Scientist: The target is a replicative helicase loader/inhibitor from Bacillaceae, possibly just one domain of it.

Target sequence: MNKKQTIEVFKTIRDVFPSFEVTQRKIDLWTSLLKNDNPALVMRNTENHLKNEKFPPAIAHISAPKSYEMEKKAYQLKVKKWEEEARGESSSRKISTIESSKER

Starting minibinder sequence: SNLMMDARILLIEALAGGDKRELARLARMSNRQLARLYMEASRRRRDRLTRLMRRWVRNNKGMNVSPREAEELIAGFITAFARMPAGAQ

Predicted structure:
Amino acid sequence: MNKKQTIEVFKTIRDVFPSFEVTQRKIDLWTSLLKNDNPALVMRNTENHLKNEKFPPAIAHISAPKSYEMEKKAYQLKVKKWEEEARGESSSRKISTIESSKER
Amino acid sequence: SNLMMDARILLIEALAGGDKRELARLARMSNRQLARLYMEASRRRRDRLTRLMRRWVRNNKGMNVSPREAEELIAGFITAFARMPAGAQ
């Protein structure tokens, strides 16, 4: 999503919630956070939120990433690393043991 | 990058407080369960998430957000997570 598309989303929100704060800083922040999101889906999520909710949306309510599968894979790798660290397995301790047995 | 997945990672890190076993345990929870744990968490743990969010935005987006701006982002993520179906993560 680019800056112009973020501004269109904010205008849409303000049509329903005139108290929704819009500043240049907020435009820049949300554009940066939504850079890789699908703008048509973000607008659809915005319109659905405005139809169904009594409060203005936060960025999390309208986010629509372009590629869910790549992000899911990255998360799964992160979890695998956390699980390895939790088991207390030390790469240096295992490497040390393996190196000793290889020096024959 | 997926904004919601990055927010989930930061939330898990804040709740775990540097405990490796807690990271792995929390990583298996739903977004709804994690949101509930945040809402029940101490002020110190909530402040940790605020610091992690500010660091993440600075490091990944080049922007220095205030504690209030980070808290607004976090509140949005928590409310979004609280409304997600259990199988949506």

Colleague: Every structure and every effect on binding we discuss is computed, not measured.

Scientist: What happens with Ala24 to Ser, in the binder's second helix?

Colleague: It is predicted to be neutral. Serine rests against the target's Glu83 as alanine does, and its hydroxyl finds no hydrogen-bond partner on the target. A salt bridge from the binder's Glu13 to the target's Lys78 drops out at no apparent cost. The starting design remains the running best.

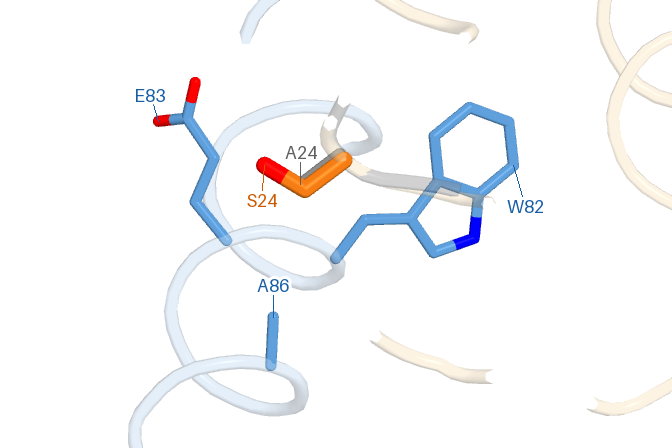
Ala24 to Ser near the target's Trp82, Glu83 and Ala86, with the old side chain in gray, the new one in orange and target residues in blue. Each close-up shows one of several predicted models, with close polar atoms joined by dashes; a bond that most other predictions lack is treated as absent in the text.

Scientist: And Ala88 to Gly, in the binder's tail?

Colleague: Neutral as well, by prediction. Neither residue keeps hold of the target. The Glu13 bridge disappears again, along with one from the binder's Lys20 to the target's Glu85, which suggests that neither is essential. Ala88 stays.

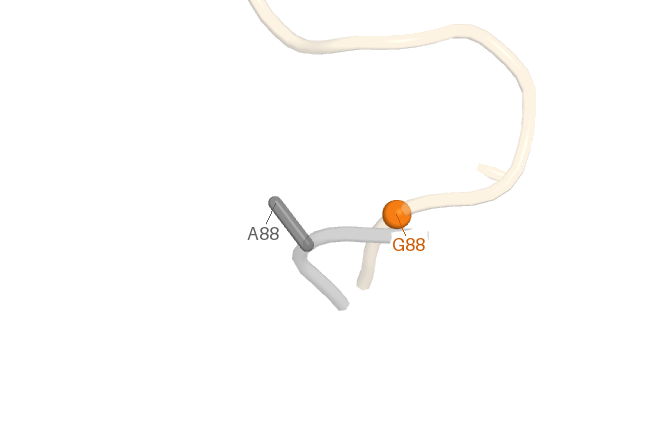
Ala88 to Gly, with no target residue near enough to draw.

Scientist: What about Leu23 to Trp, in the second helix?

Colleague: That is computed to be unfavorable, so leucine stays. Both side chains lie against the target's Trp82, but in the mutant the binder's Glu13 loses touch with that ring, and the same salt bridges go. The bulky indole may crowd a spot that leucine already fills.

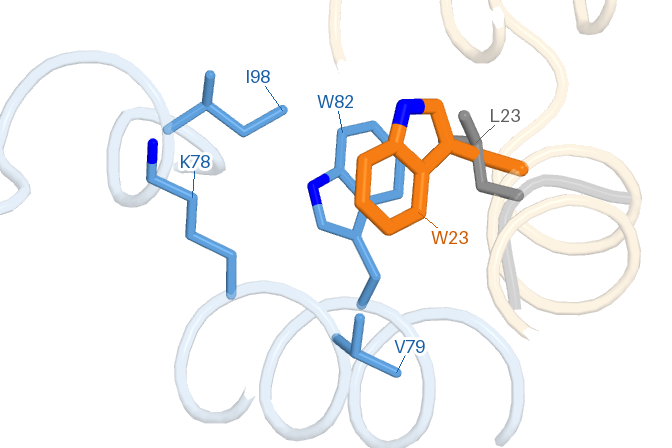
Leu23 to Trp beside the target's Lys78, Val79, Trp82 and Ile98.

Scientist: How does Lys20 to Asn fare, on the same helix?

Colleague: The mutation is predicted to be neutral and is not kept. Asparagine gives up lysine's salt bridge to the target's Glu85, but still touches that residue and hydrogen-bonds to the target's Glu89. A neutral hydrogen-bond donor seems an adequate substitute beside these acids.

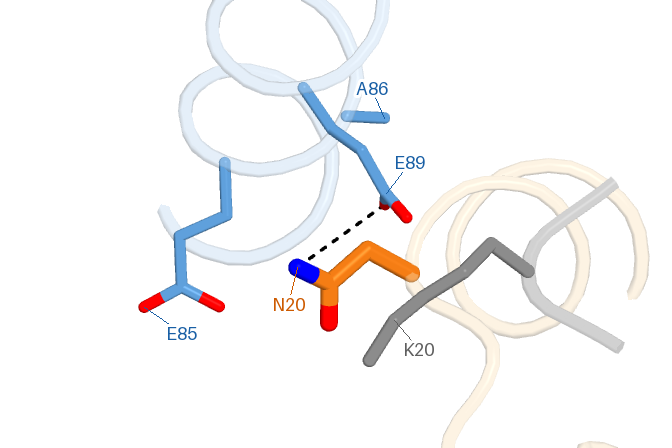
Lys20 to Asn with the target's Glu85, Ala86 and Glu89.

Scientist: Suppose we take Asn2 to His, in the binder's opening loop.

Colleague: It is computed to make no real difference. Histidine keeps the contacts with the target's Pro65 and Glu71, including a backbone hydrogen bond to Glu71 that needs no particular side chain. The binder's Met5 gains contact with Glu71, while Lys20 loses its bridge. Asn2 stays.

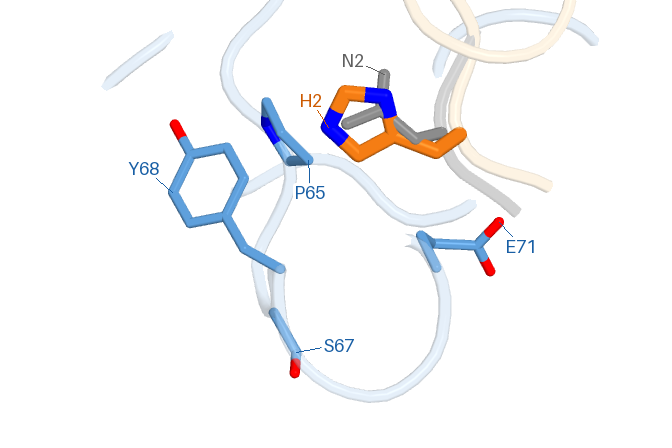
Asn2 to His among the target's Pro65, Ser67, Tyr68 and Glu71.

Scientist: And Arg28 to Asn, in the second helix?

Colleague: The predicted effect is neutral, leaving the running best unchanged. Arginine only grazes the target's Glu83, and the shorter asparagine makes no lasting contact. The Glu13 and Lys20 bridges go, as does Glu13's contact with the target's Trp82, so that loss alone probably doesn't explain the Leu23 result.

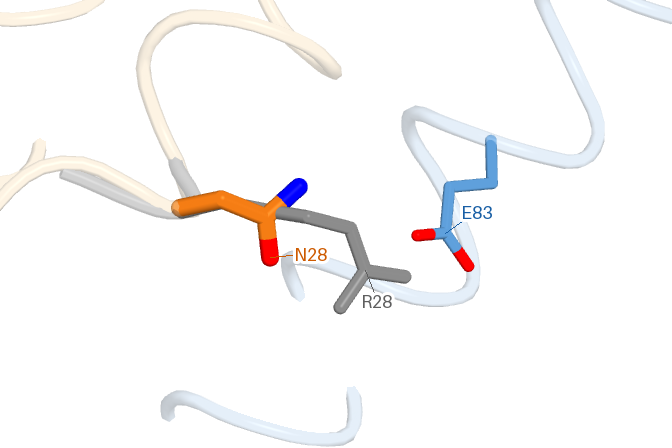
Arg28 to Asn near the target's Glu83.

Scientist: What does Ile9 to Tyr do, in the first helix?

Colleague: It is predicted to be strongly deleterious. Isoleucine nestles among the target's Tyr75, Lys78 and Trp82, along one face of a helix. Tyrosine hydrogen-bonds to Lys78 but loses both aromatic neighbors, and the same Glu13 and Lys20 contacts vanish. A long, rigid ring apparently cannot replace the compact hydrophobic fit, so Ile9 stays.

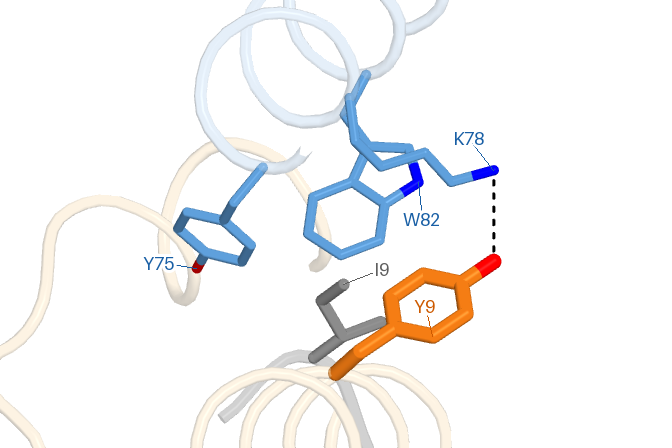
Ile9 to Tyr against the target's Tyr75, Lys78 and Trp82.

Scientist: How about Asn31 to Ser, in the third helix?

Colleague: This one is computed to be favorable and becomes the running best. Neither residue holds a contact with the target. Elsewhere, the binder's Lys61 gains a hydrogen bond to the backbone of the target's Ser32, while the Glu13 and Lys20 bridges are absent. Serine might subtly adjust how the binder's helices sit, but the contacts don't establish a cause.

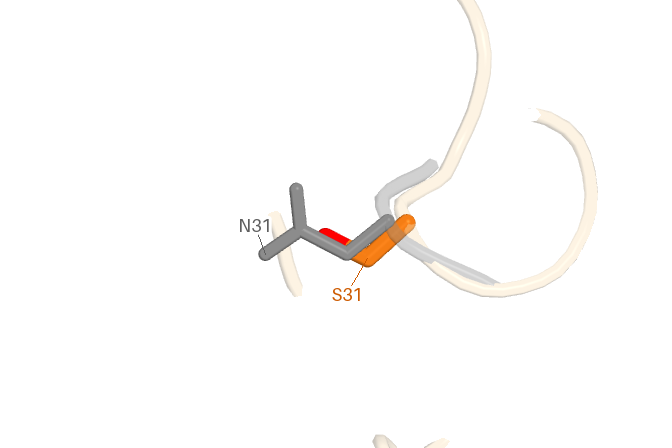
Asn31 to Ser, with no target residue within drawing range.

Scientist: With Ser31 in place, what about Ile12 to Arg, in the first helix?

Colleague: The mutant is predicted to be deleterious and is dropped. Arginine keeps isoleucine's contact with the target's Trp82 and adds a hydrogen bond to the target's Tyr75. However, the binder's Arg8 loses its own bond to Tyr75, and the binder's Ser1 loses a backbone bond to the target's Glu71. The long, charged newcomer may be competing with Arg8.

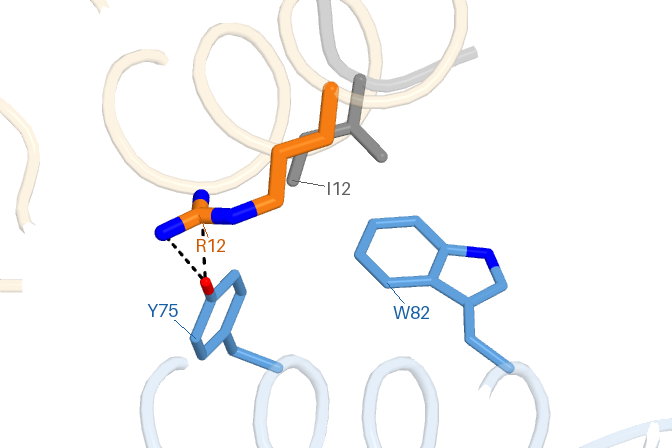
Ile12 to Arg beside the target's Tyr75 and Trp82.

Scientist: And Glu69 to Asp, in the fifth helix?

Colleague: That is computed to be unfavorable, so glutamate stays. Aspartate preserves the salt bridge to the target's Arg25 but no longer lies snugly against it, and the binder's Lys61 loses its new hydrogen bond. A bridge from the binder's Arg28 to the target's Glu83 appears without rescuing the mutant. Reach seems to matter here as well as charge.

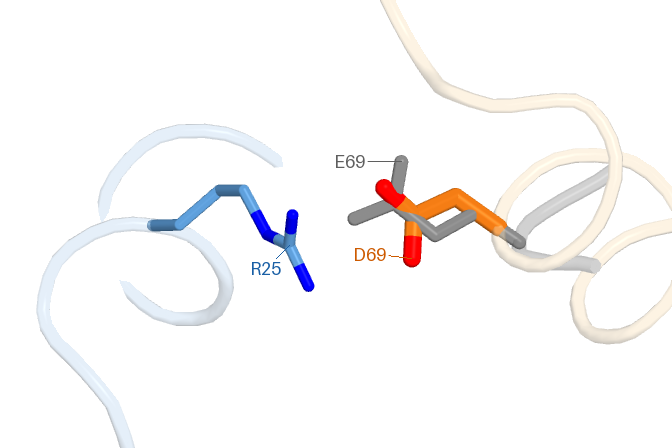
Glu69 to Asp facing the target's Arg25.

Scientist: What happens with Ile9 to Phe?

Colleague: It is predicted to be deleterious and is not kept. Phenylalanine touches the target's Tyr75, Lys78 and Trp82 just as isoleucine does, yet the binder's Ser1 and Lys61 lose their hydrogen bonds, although the Arg28 bridge forms. Accommodating the ring may shift the binder, so hydrophobicity alone seems insufficient.

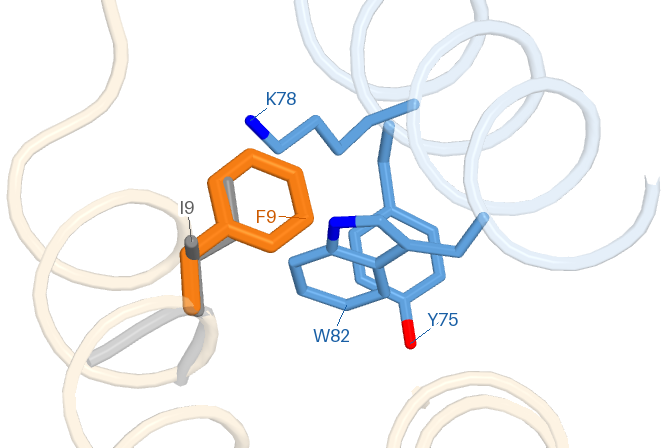
Ile9 to Phe with the target's Tyr75, Lys78 and Trp82.

Scientist: How does Arg21 to Lys do, in the second helix?

Colleague: Its computed effect is neutral, so Arg21 stays. Arginine sits near the like-charged Arg93 of the target, whereas lysine just brushes the target's Ala86. The Arg28 bridge appears again. Easing that possible repulsion brings no evident gain.

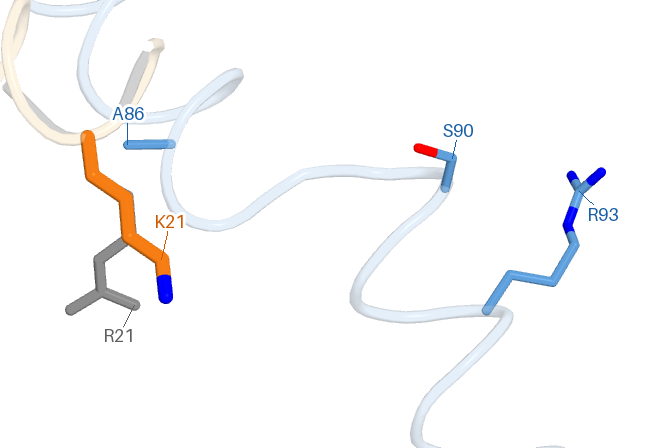
Arg21 to Lys near the target's Ala86, Ser90 and Arg93.

Scientist: And Ile12 to Ser?

Colleague: That mutation is predicted to be neutral and is not carried forward. Serine loses the contact with the target's Trp82. Perhaps in compensation, the binder's Lys20 meets the target's Ala86, and Arg28 reaches the target's Val79 and Glu83. Since a small residue is tolerated, arginine's trouble here probably comes from its bulk or charge.

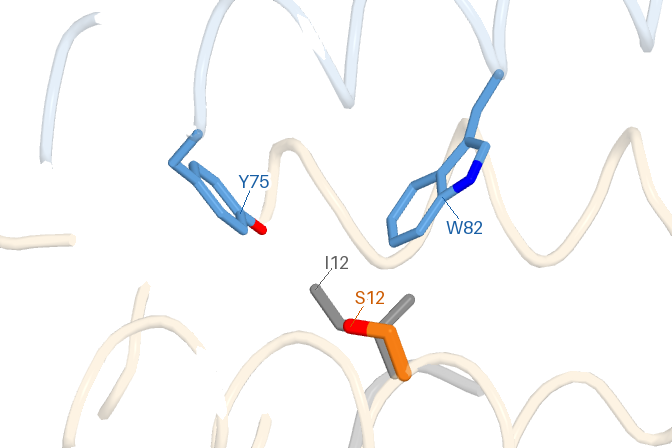
Ile12 to Ser near the target's Tyr75 and Trp82.

Scientist: What about Ile9 to Gln?

Colleague: Glutamine is computed to be unfavorable, and isoleucine stays. It hydrogen-bonds to the target's Lys78 and still touches Trp82, but loses Tyr75, and the Arg28 bridge does not make up the difference. Taken with tyrosine and phenylalanine, this suggests a site that needs both nonpolar character and a compact shape.

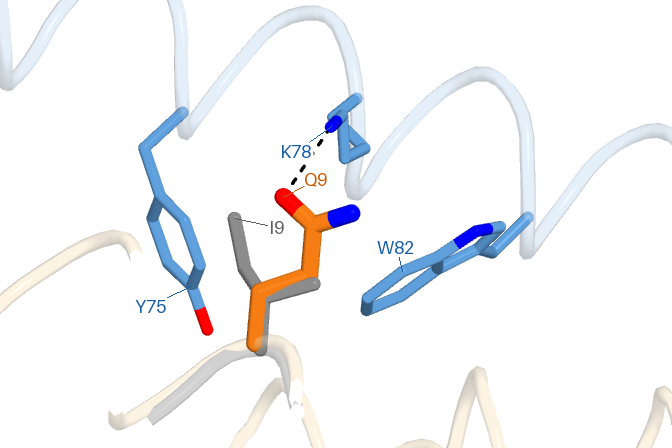
Ile9 to Gln among the target's Tyr75, Lys78 and Trp82.

Scientist: Suppose we take Arg21 to Tyr.

Colleague: The prediction is neutral, and the running best stands. Tyrosine removes the positive charge near the target's Arg93 but only skims the target's Ala86 and Glu89. The binder's Arg28 gains its bridge and Lys61 loses its hydrogen bond. Position 21 appears too peripheral for its chemistry to matter much.

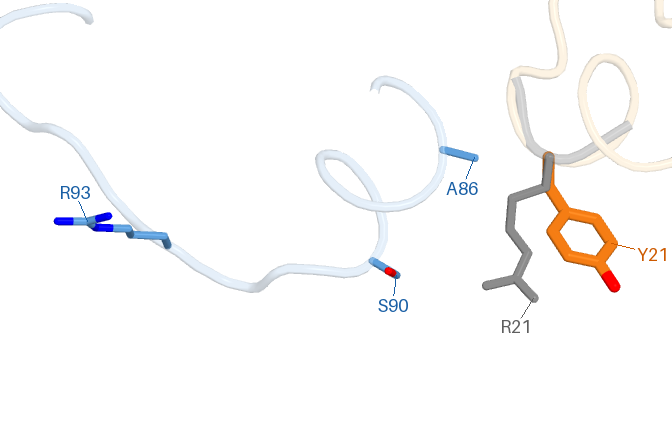
Arg21 to Tyr with the target's Ala86, Ser90 and Arg93.

Scientist: And Asn64 to Asp, in the loop before the fifth helix?

Colleague: It is predicted to be neutral, so Asn64 stays. Either residue makes a backbone hydrogen bond to the target's Arg25, and the added negative charge forms no salt bridge with it. The binder's Arg28 again pairs with the target's Glu83.

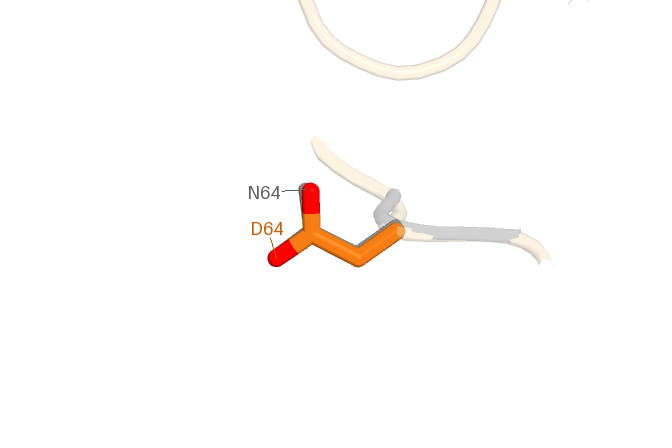
Asn64 to Asp, with no target residue close enough to show.

Scientist: What does Ala24 to Val do?

Colleague: Valine is predicted to be beneficial, making this mutant the running best. It keeps alanine's contact with the target's Glu83 and also reaches Trp82. Its branched, nonpolar side chain plausibly covers ring surface that alanine and serine miss. Farther away, the binder's Asn2 gains hydrogen bonds to the target's Asp37 and Ser63, and the binder's Met4 meets Ser63, while Ser1 loses its backbone bond. The gain may therefore not be purely local.

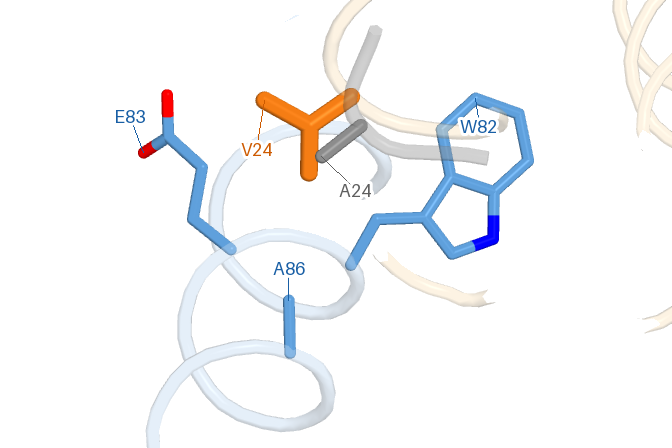
Ala24 to Val beside the target's Trp82, Glu83 and Ala86.

Scientist: With Ser31 and Val24 in place, how about Lys20 to Asp?

Colleague: It is computed to be unfavorable, so lysine stays. Aspartate still touches the target's Ala86, but the salt bridge to Glu85 gives way to a pair of neighboring negative charges. The binder's Asn2 and Met4 also lose their new contacts. Because the similarly sized asparagine is tolerated in the starting design, repulsion is a likelier cause than the missing bridge.

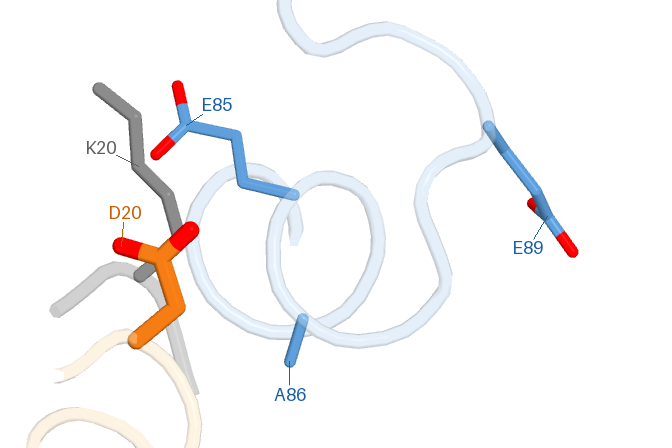
Lys20 to Asp facing the target's Glu85, Ala86 and Glu89.

Scientist: Which design comes out best overall?

Colleague: The one carrying Asn31 to Ser and Ala24 to Val. Together they are computed to be strongly favorable relative to the start, and the interface is predicted with confidence.

Final sequence: SNLMMDARILLIEALAGGDKRELVRLARMSSRQLARLYMEASRRRRDRLTRLMRRWVRNNKGMNVSPREAEELIAGFITAFARMPAGAQ

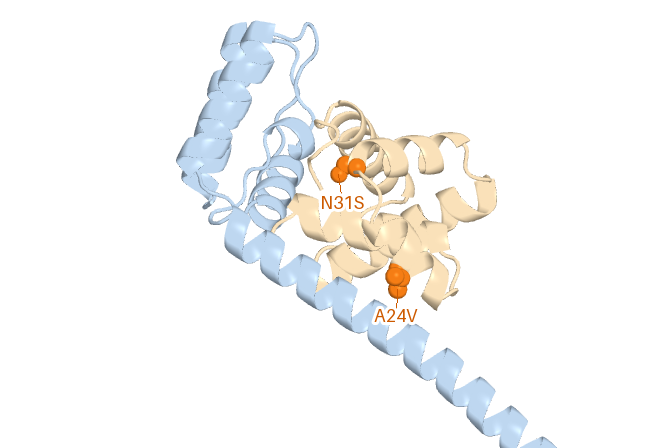
The whole final complex, with the target in pale blue, the binder in pale orange and the side chains that differ from the start as orange spheres.

Scientist: So what does this target want from a binder?

Colleague: The predictions favor compact, nonpolar side chains along the target's Tyr75, Lys78 and Trp82 helix: isoleucine at binder position 9, leucine at 23 and valine at 24. Near the target's Glu85, they favor lysine or a neutral donor at binder position 20. Opposite the target's Arg25, they prefer glutamate at binder position 69. Serine is favored at 31, for unclear reasons, while binder positions 2, 21, 28, 64 and 88 tolerate the substitutions tried.

The modelled interface also rests on the binder's Leu3, Trp56, Val65 and Leu73 around the target's Leu29 and Leu33, and on the binder's Met4, Phe77 and Ala80 around the target's Ala60, though no mutation tests these.

In the binder, the predictions argue against aromatic rings or glutamine at 9, tryptophan at 23, arginine at 12, and aspartate at 20 or 69. Near the target's aromatic residues, they favor a close nonpolar fit over an added hydrogen bond.